Researcher: The target is the ribosomal silencing factor RsfS from Dethiosulfovibrio. The site mixes aromatic and aliphatic side chains with polar loops and charged groups, so a binder has to cover greasy surface without stranding polar atoms away from water.

The target sequence is: MEYSKQADSVAKAVSDKRGNDVTIMDVREGSTIAEEFVVVTANSDVHMKTLCEAASDALEDLGVSHTVEGQTSSMWRLIDAGYLLVHVFSSRGREFYDLERIWGDHPHIKLENKD

The starting design, a 94-residue minibinder, is: EDPAEYYLGRAFRAVRESEDPEEVVEAAREALENLEGHPGFRLIALSAVLSALEKIGEEEKAEELKELGREQIEFVEERMSPRIVRRFKEALNR

Backbone model:
Amino acid sequence: MEYSKQADSVAKAVSDKRGNDVTIMDVREGSTIAEEFVVVTANSDVHMKTLCEAASDALEDLGVSHTVEGQTSSMWRLIDAGYLLVHVFSSRGREFYDLERIWGDHPHIKLENKD
Amino acid sequence: EDPAEYYLGRAFRAVRESEDPEEVVEAAREALENLEGHPGFRLIALSAVLSALEKIGEEEKAEELKELGREQIEFVEERMSPRIVRRFKEALNR
Repeated sequence: MEYSKQADSVAKAVSDKRGNDVTIMDVREGSTIAEEFVVVTANSDVHMKTLCEAASDALEDLGVSHTVEGQTSSMWRLIDAGYLLVHVFSSRGREFYDLERIWGDHPHIKLENKD
Repeated sequence: EDPAEYYLGRAFRAVRESEDPEEVVEAAREALENLEGHPGFRLIALSAVLSALEKIGEEEKAEELKELGREQIEFVEERMSPRIVRRFKEALNR
């Protein structure tokens, strides 16, 4: 299954900035307000900021409007790009909120972590 | 602590751990009431709870939660993009 150019571009951008466990999820069939998620794990608050900036820059390059929630959170920051929601978690946040458990019956692609 | 994290945590804990649909709906109601400055997180919390209730066949509680969501439409329209608002409304009427 192919994912949108927006999702692919964001996933690549956060992976290039060493985001961990980068996952693109197709959530069209769930009770959700989006068609796709990109989920990534950061290893620090500074890294969360870097990943959010990378995702935002990728969306800006595509001309896609977006907003950010949780900019000061150490657990979960959200970028709302319309059809696509980008979730930047700490390791603790990723495990606790566990979006893949809630929507895990849907197609997804997990990118390899970069070193 | 961040108040948004508190209410998100309660909603998702209820989704994960509660065996009582009333507790799940109440956690969602509290999130809707206390995440007014975080419209995206509110909608995600509502969507997660709705998905959980529908998965276990709690149709009456799912409909109750959809009614709560409908009460928030005007507020959400002022803060979210029109496309997200449209998708939200569609989910509430499914």

Modeller: All the structures here are computed, and changes in binding are judged from those predictions, with no laboratory measurement. Each trial edits the best design so far and is compared with it.

Researcher: The first trial is F12M with L50V. The binder's F12, in helix 1, rests against the target's W76, Y97, L99 and I102, while L50 grazes target S31. What happens?

Modeller: The result is a poorer predicted binder. M12 keeps only Y97 and I102, and V50 has no steady contact. Methionine probably covers this patch less well than a ring, though either edit could contribute.

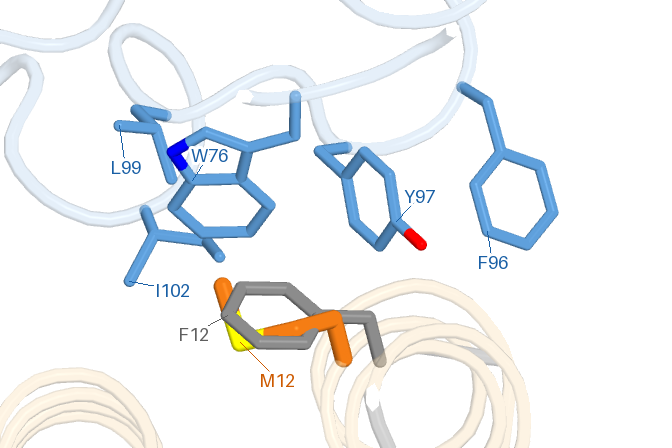
F12M beside target W76, Y97, L99 and I102, with the old side chain gray, the new one orange and target residues blue. Dashes in these pictures mark polar contacts in a single prediction; a bond that most other predictions lack is treated as absent in the text.

Researcher: What about R16Y with E54T? R16 hydrogen-bonds to the target's F96 backbone and lies near the like-charged R101. E54 hydrogen-bonds to target S31.

Modeller: Predicted affinity is about the same. Y16 removes the charge pairing and bonds to the target's Y97 and D98 backbone, while T54 loses S31. Gains and losses may cancel.

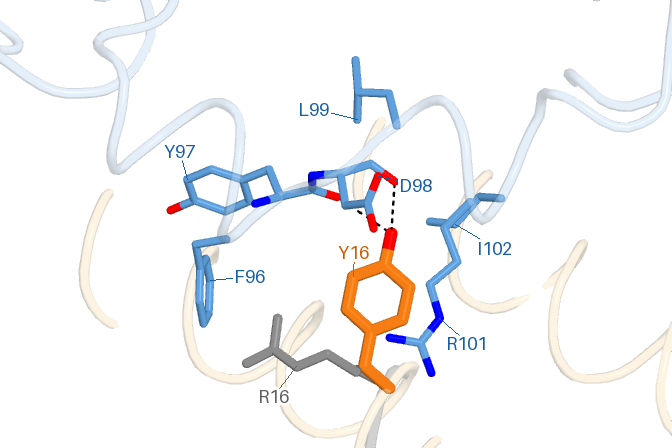
R16Y with target F96, Y97, D98 and R101.

Researcher: Next are E5D and A11V in helix 1. E5 hydrogen-bonds to the target's S73 and touches M75; A11 has no steady target contact.

Modeller: This is a better predicted binder, and both edits carry forward. D5 keeps those contacts and nestles against S73, while the binder's D2 gains a hydrogen bond to target T72. The shorter acid may draw this end closer to the loop. V11 still makes no steady contact, but an indirect effect is possible.

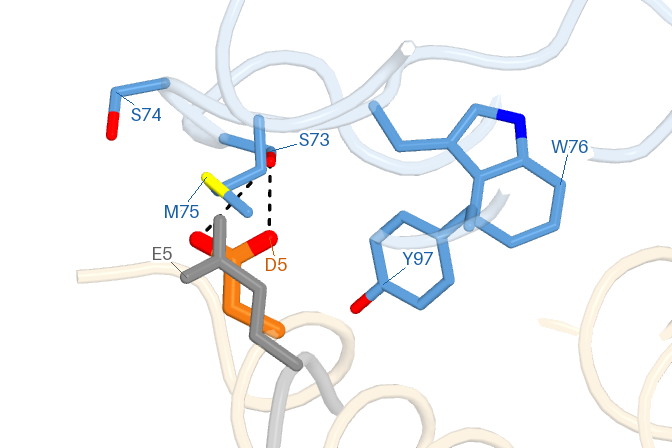
E5D near target S73 and M75.

Researcher: And F12S with I44V? F12 occupies its aromatic patch, and I44, in helix 3, meets the target's I33, W76, L78 and L85.

Modeller: Together they are expected to reduce affinity. S12 bonds to the target's F96 backbone but loses W76, L99 and I102, and V44 retains only W76. Both smaller side chains probably leave hydrophobic surface uncovered.

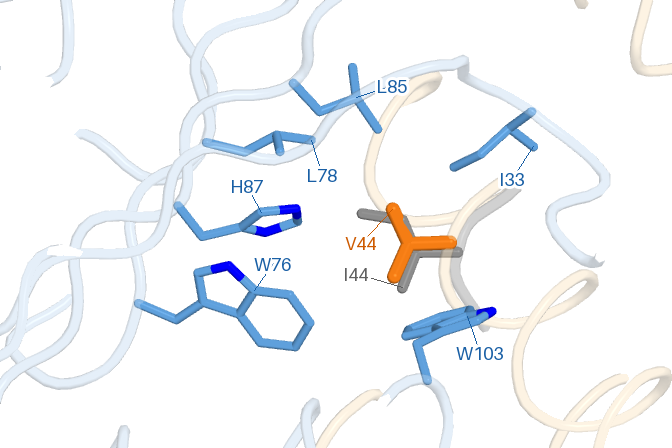
I44V among target I33, W76, L78 and L85.

Researcher: Suppose F12R comes with F41R. F12 sits as before; F41, in helix 3, contacts the target's E69, W76, R77 and L78.

Modeller: That gives a poorer predicted binder. R12 forms a salt bridge with target D98, and R41 with E69, but R12 loses W76 and L99, and R41 loses R77 and L78. The ion pairs apparently cannot repay the lost packing.

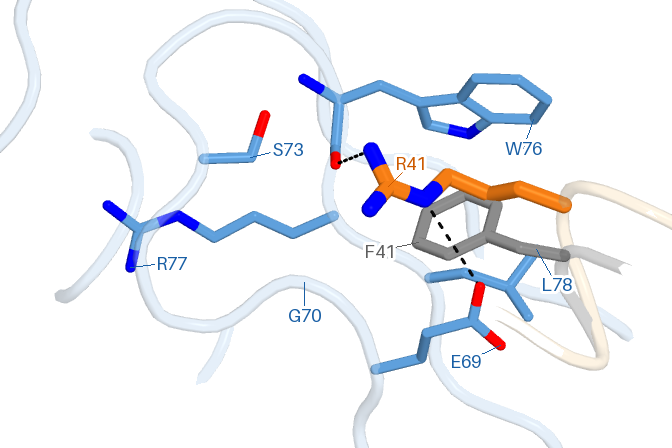
R41 replacing F41 near target E69, W76 and L78.

Researcher: How about R16Q and R87K? R16 bonds to the target's F96 backbone, and the binder's R87, in helix 5, to the A34 backbone.

Modeller: No real change in affinity is expected. Q16 bonds to the backbone of F96 and Y97, while K87 only skims the target loop around S31. Neither arginine seems essential.

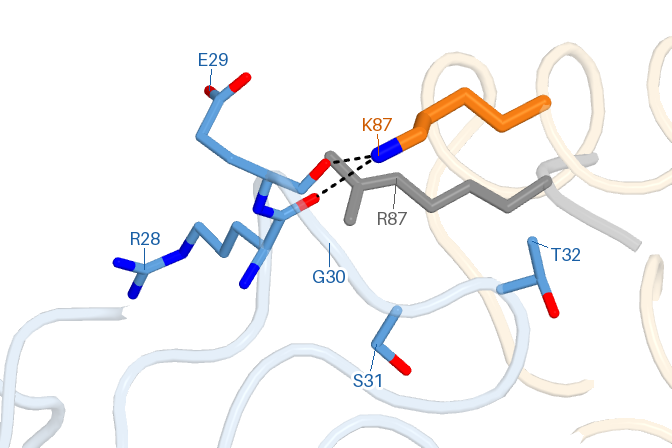
R87K near target R28, S31 and T32, with the old binder laid onto the new pose.

Researcher: Now S47D with K55I, both in helix 3. S47 touches the target's I33, and K55 brushes R101.

Modeller: It is an equally good predicted binder, so neither edit is kept. D47 hydrogen-bonds to the target's S31 and T32 and meets W103, while I55 reaches I109. The contacts don't explain why these additions bring no gain.

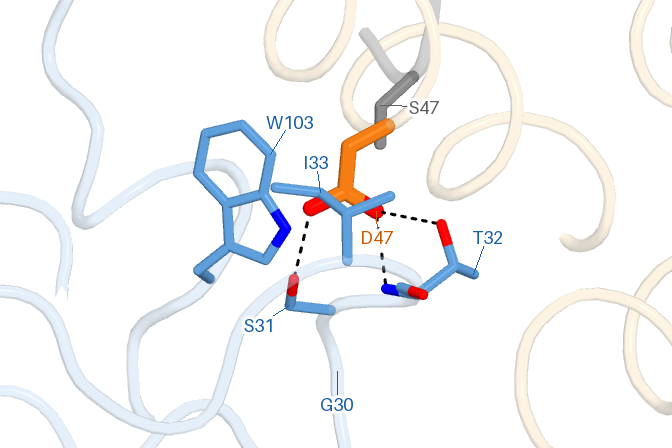
S47D beside target S31, T32 and W103.

Researcher: What of L8G and R94G? L8 lies against the target's W76 and Y97, and the terminal R94 hardly reaches T32.

Modeller: The pair is expected to reduce affinity. G8 has only a faint contact with Y97, and G94 no steady one. Glycine removes hydrophobic cover and may also loosen helix 1.

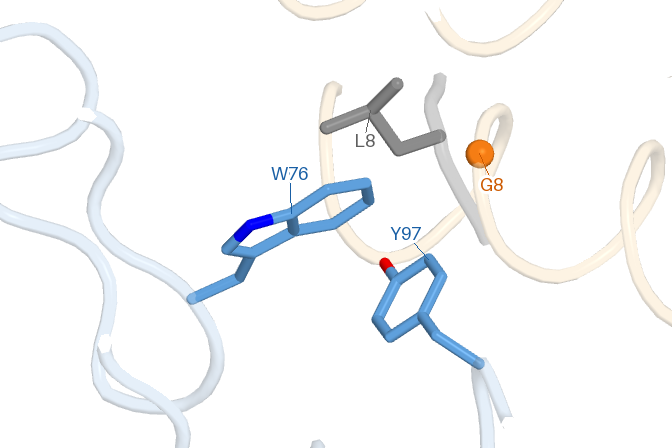
L8G with target W76 and Y97.

Researcher: Take R87W with A91D, in helix 5. R87 bonds to the target's A34 backbone, and A91 touches T32.

Modeller: Predicted binding holds level. W87 lies along the target's S31, T32 and I33, while D91 just grazes S31. Packing may substitute for the lost hydrogen bond.

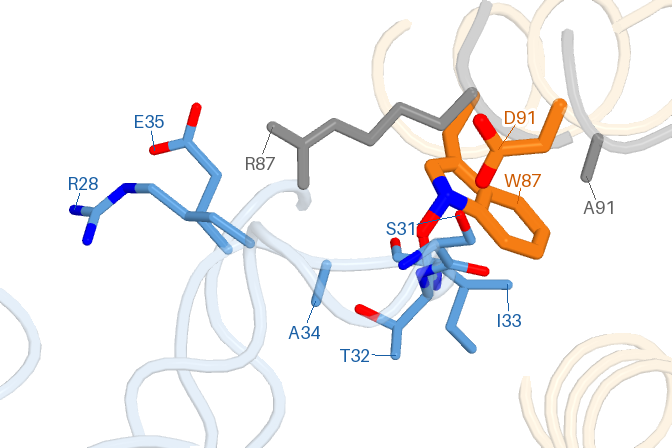
R87W and A91D along target S31, T32, I33 and A34.

Researcher: And D5N with L8Y? D5 contacts the target's S73 and M75, and L8 covers W76 and Y97.

Modeller: Affinity is expected to stay about the same. N5 trades its S73 hydrogen bond for one to Y97, and Y8 makes only slight contact with Y97. Since losing W76 is tolerated here, any cost of glycine at position 8 may owe more to flexibility.

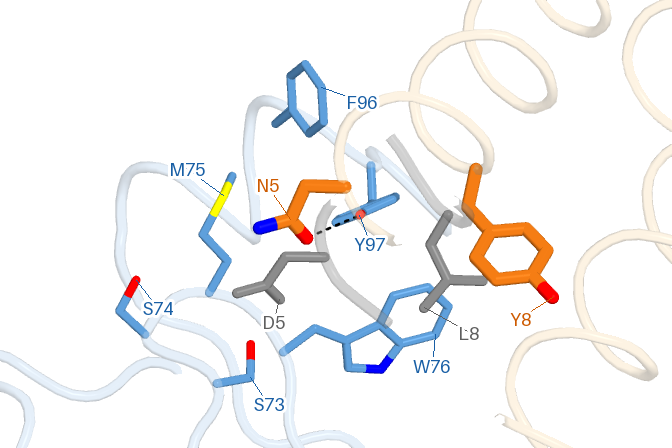
D5N and L8Y near target S73, M75, W76 and Y97.

Researcher: Consider K55R and I84V. K55 brushes the target's R101; I84, in helix 5, touches I33 and G82.

Modeller: This is neither a better nor a poorer predicted binder. R55 skims target I102, and V84 only just reaches I33. Both positions seem peripheral.

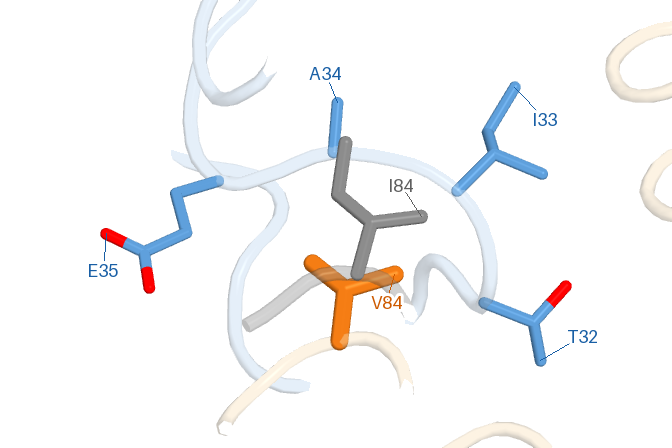
I84V near target I33, with the old binder laid onto the new pose.

Researcher: What about I84L with R87Y? The old residues contact the target's I33 and G82, and the A34 backbone, respectively.

Modeller: Predicted affinity shows little change. L84 makes only light contacts, while the binder's Y87 rests on target T32, I33 and Y83. This stretch of helix 5 appears to accept varied side chains.

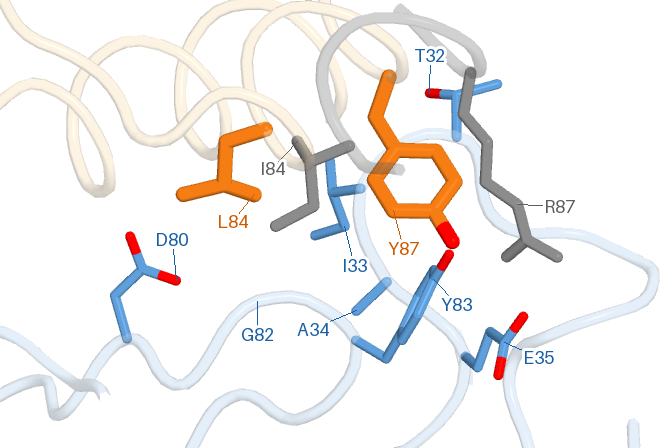
R87Y and I84L with target T32, I33, G82 and Y83.

Researcher: F41R returns, now with S47T. F41 touches the target's E69, W76, R77 and L78, and S47 touches I33.

Modeller: The design is a comparable predicted binder. R41 makes a salt bridge to E69 and keeps W76 and L78, while T47 contacts the target lightly. Arginine can be tolerated here, which suggests F12R was the costlier edit in the earlier pairing.

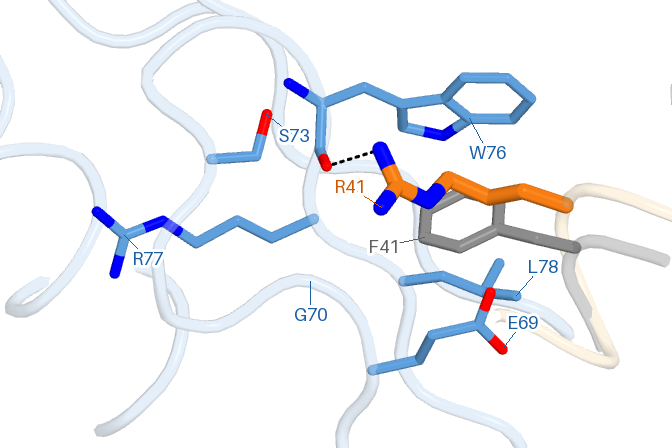
F41R with target E69, W76, R77 and L78.

Researcher: Next come H38K and I44Y. H38, in a binder loop, touches the target's E69; I44 meets I33, W76, L78 and L85.

Modeller: These are expected to reduce affinity sharply. K38 hardly contacts E69. Y44 keeps W76 but otherwise shifts to the target's F37, H87, L99 and W103. Given the valine trial too, I infer a pocket suited to isoleucine's size, although neither substitution comes alone.

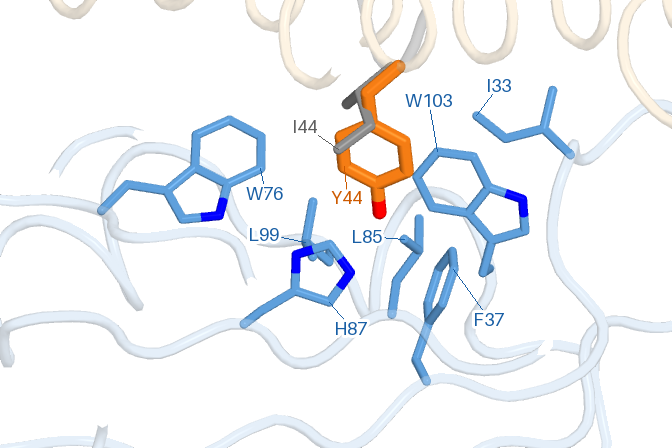
I44Y among target F37, W76, H87, L99 and W103.

Researcher: How do G40S and R83F fare? G40 makes a backbone hydrogen bond to the target's E69. The binder's R83 forms a salt bridge with target E35 and touches target Y83.

Modeller: They are expected to enhance affinity, and both join the best design so far. S40 keeps the backbone bond and adds hydrogen bonds to target E69 and D80. F83 gives up the salt bridge but lies against target E35, G82 and Y83. A hydroxyl suits those acids and a ring suits the tyrosine, so either edit might be responsible.

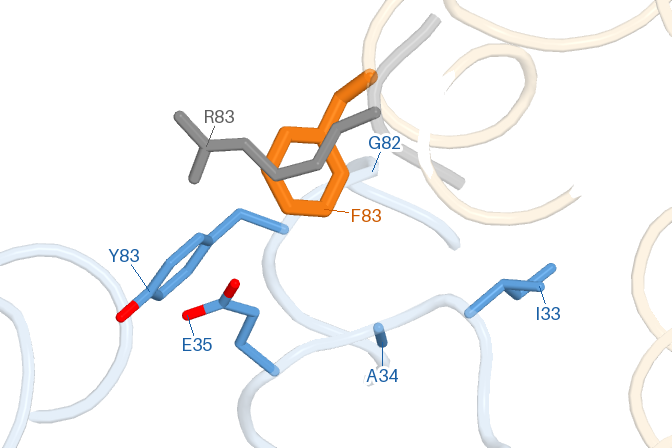
R83F against target E35, G82 and Y83.

Researcher: Then F12I with E54D? F12 now contacts the target's W103 as well as W76, Y97, L99 and I102. E54 hydrogen-bonds to S31.

Modeller: This is a far poorer predicted binder. I12 touches only target F96 and Y97, and D54 has no steady contact. Losing the S31 bond was tolerated in the E54T trial, so I suspect position 12, where being hydrophobic may not be enough.

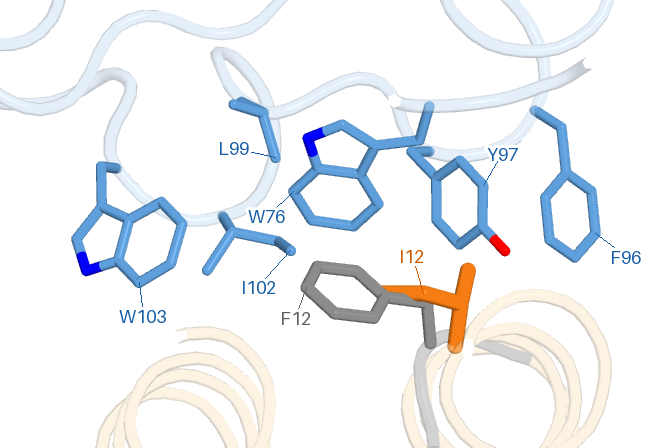
F12I with target W76, F96, Y97, I102 and W103.

Researcher: What about L46F with S47D? L46 has no steady target contact, and S47 bonds to the target's S31 backbone.

Modeller: The outcome is a better predicted binder, and both edits are kept. D47 hydrogen-bonds to target S31 and T32 and contacts I33 and W103. F46 only grazes T32, but the binder's L50 and S51 also gain contacts with that loop. Aspartate suits the loop's hydrogen-bond donors, yet brought no gain alongside K55I, so any benefit may depend on F46 or the other retained edits.

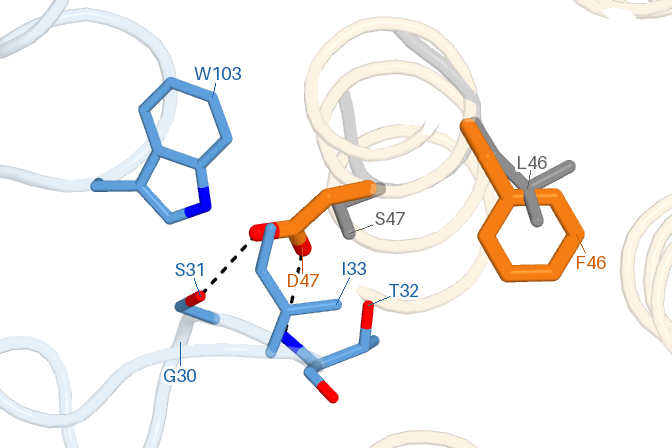
S47D and L46F beside target S31, T32, I33 and W103.

Researcher: And A48L with K55V? A48 touches the target's W103, and K55 skims I102.

Modeller: Affinity is expected to fall. L48 adds I102 and V55 has no steady contact, while the binder's V15 loses I102 and D47 loses I33. Other changes at position 55 were tolerated, so leucine may be crowding the interface.

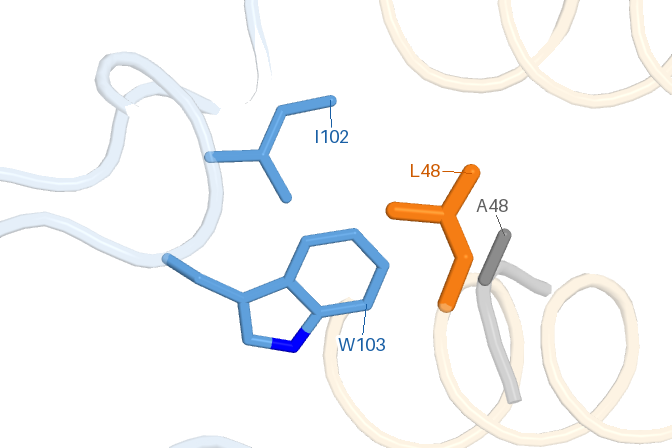
A48L next to target I102 and W103.

Researcher: What happens with F12Y and D47S? F12 spans the target's patch from W76 to W103, and D47 bonds to S31 and T32.

Modeller: They make a poorer predicted binder. Y12 keeps the patch except for W103. S47 bonds to the loop's backbone but loses the packing, and the binder's L50 and S51 lose their loop contacts. The added hydroxyl, the missing aspartate or both could be responsible.

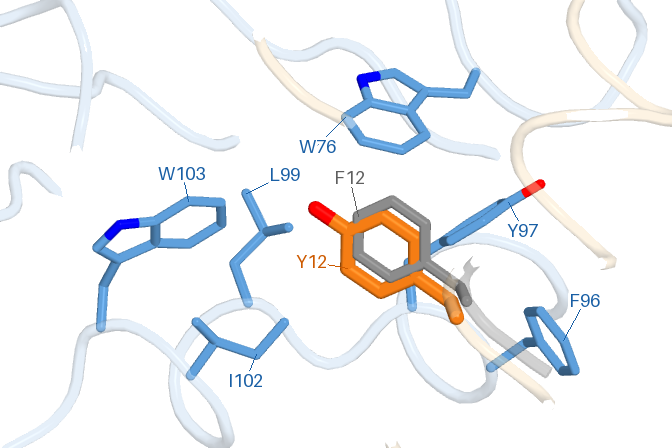
F12Y among target W76, Y97, L99, I102 and W103.

Researcher: Which design is best overall?

Modeller: The one carrying E5D, A11V, G40S, L46F, S47D and R83F. It is a far better predicted binder than the start, with a confidently modelled interface.

Its sequence is: EDPADYYLGRVFRAVRESEDPEEVVEAAREALENLEGHPSFRLIAFDAVLSALEKIGEEEKAEELKELGREQIEFVEERMSPFIVRRFKEALNR

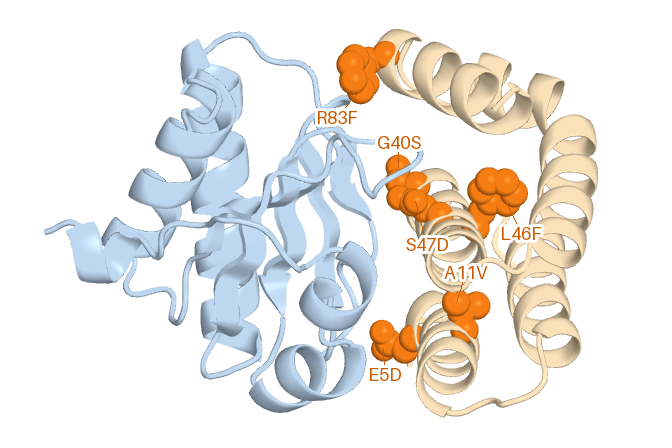
The final complex, with the target pale blue, the binder pale orange and side chains that differ from the start as orange spheres.

Researcher: So what does this target want from a binder?

Modeller: The predictions favor a closely fitted hydrophobic center. That means phenylalanine at binder position 12, against the target's W76, Y97, L99, I102 and W103, and isoleucine at 44, against W76, L78 and L85. Leucine at 8 and a small alanine at 48 sit well beside them.

Around that center they favor short polar side chains: aspartate at 5 near target S73, serine at 40 for E69 and D80, and aspartate at 47 for S31 and T32, accompanied by phenylalanine at 46. Phenylalanine at 83 suits the target's Y83. Binder positions 16, 84 and 87 look tolerant.

Edits always come in pairs, so individual credit is an inference. Still, the predictions argue against replacing F12, even for a salt bridge, against resizing I44, and against glycine at 8 or extra bulk at 48.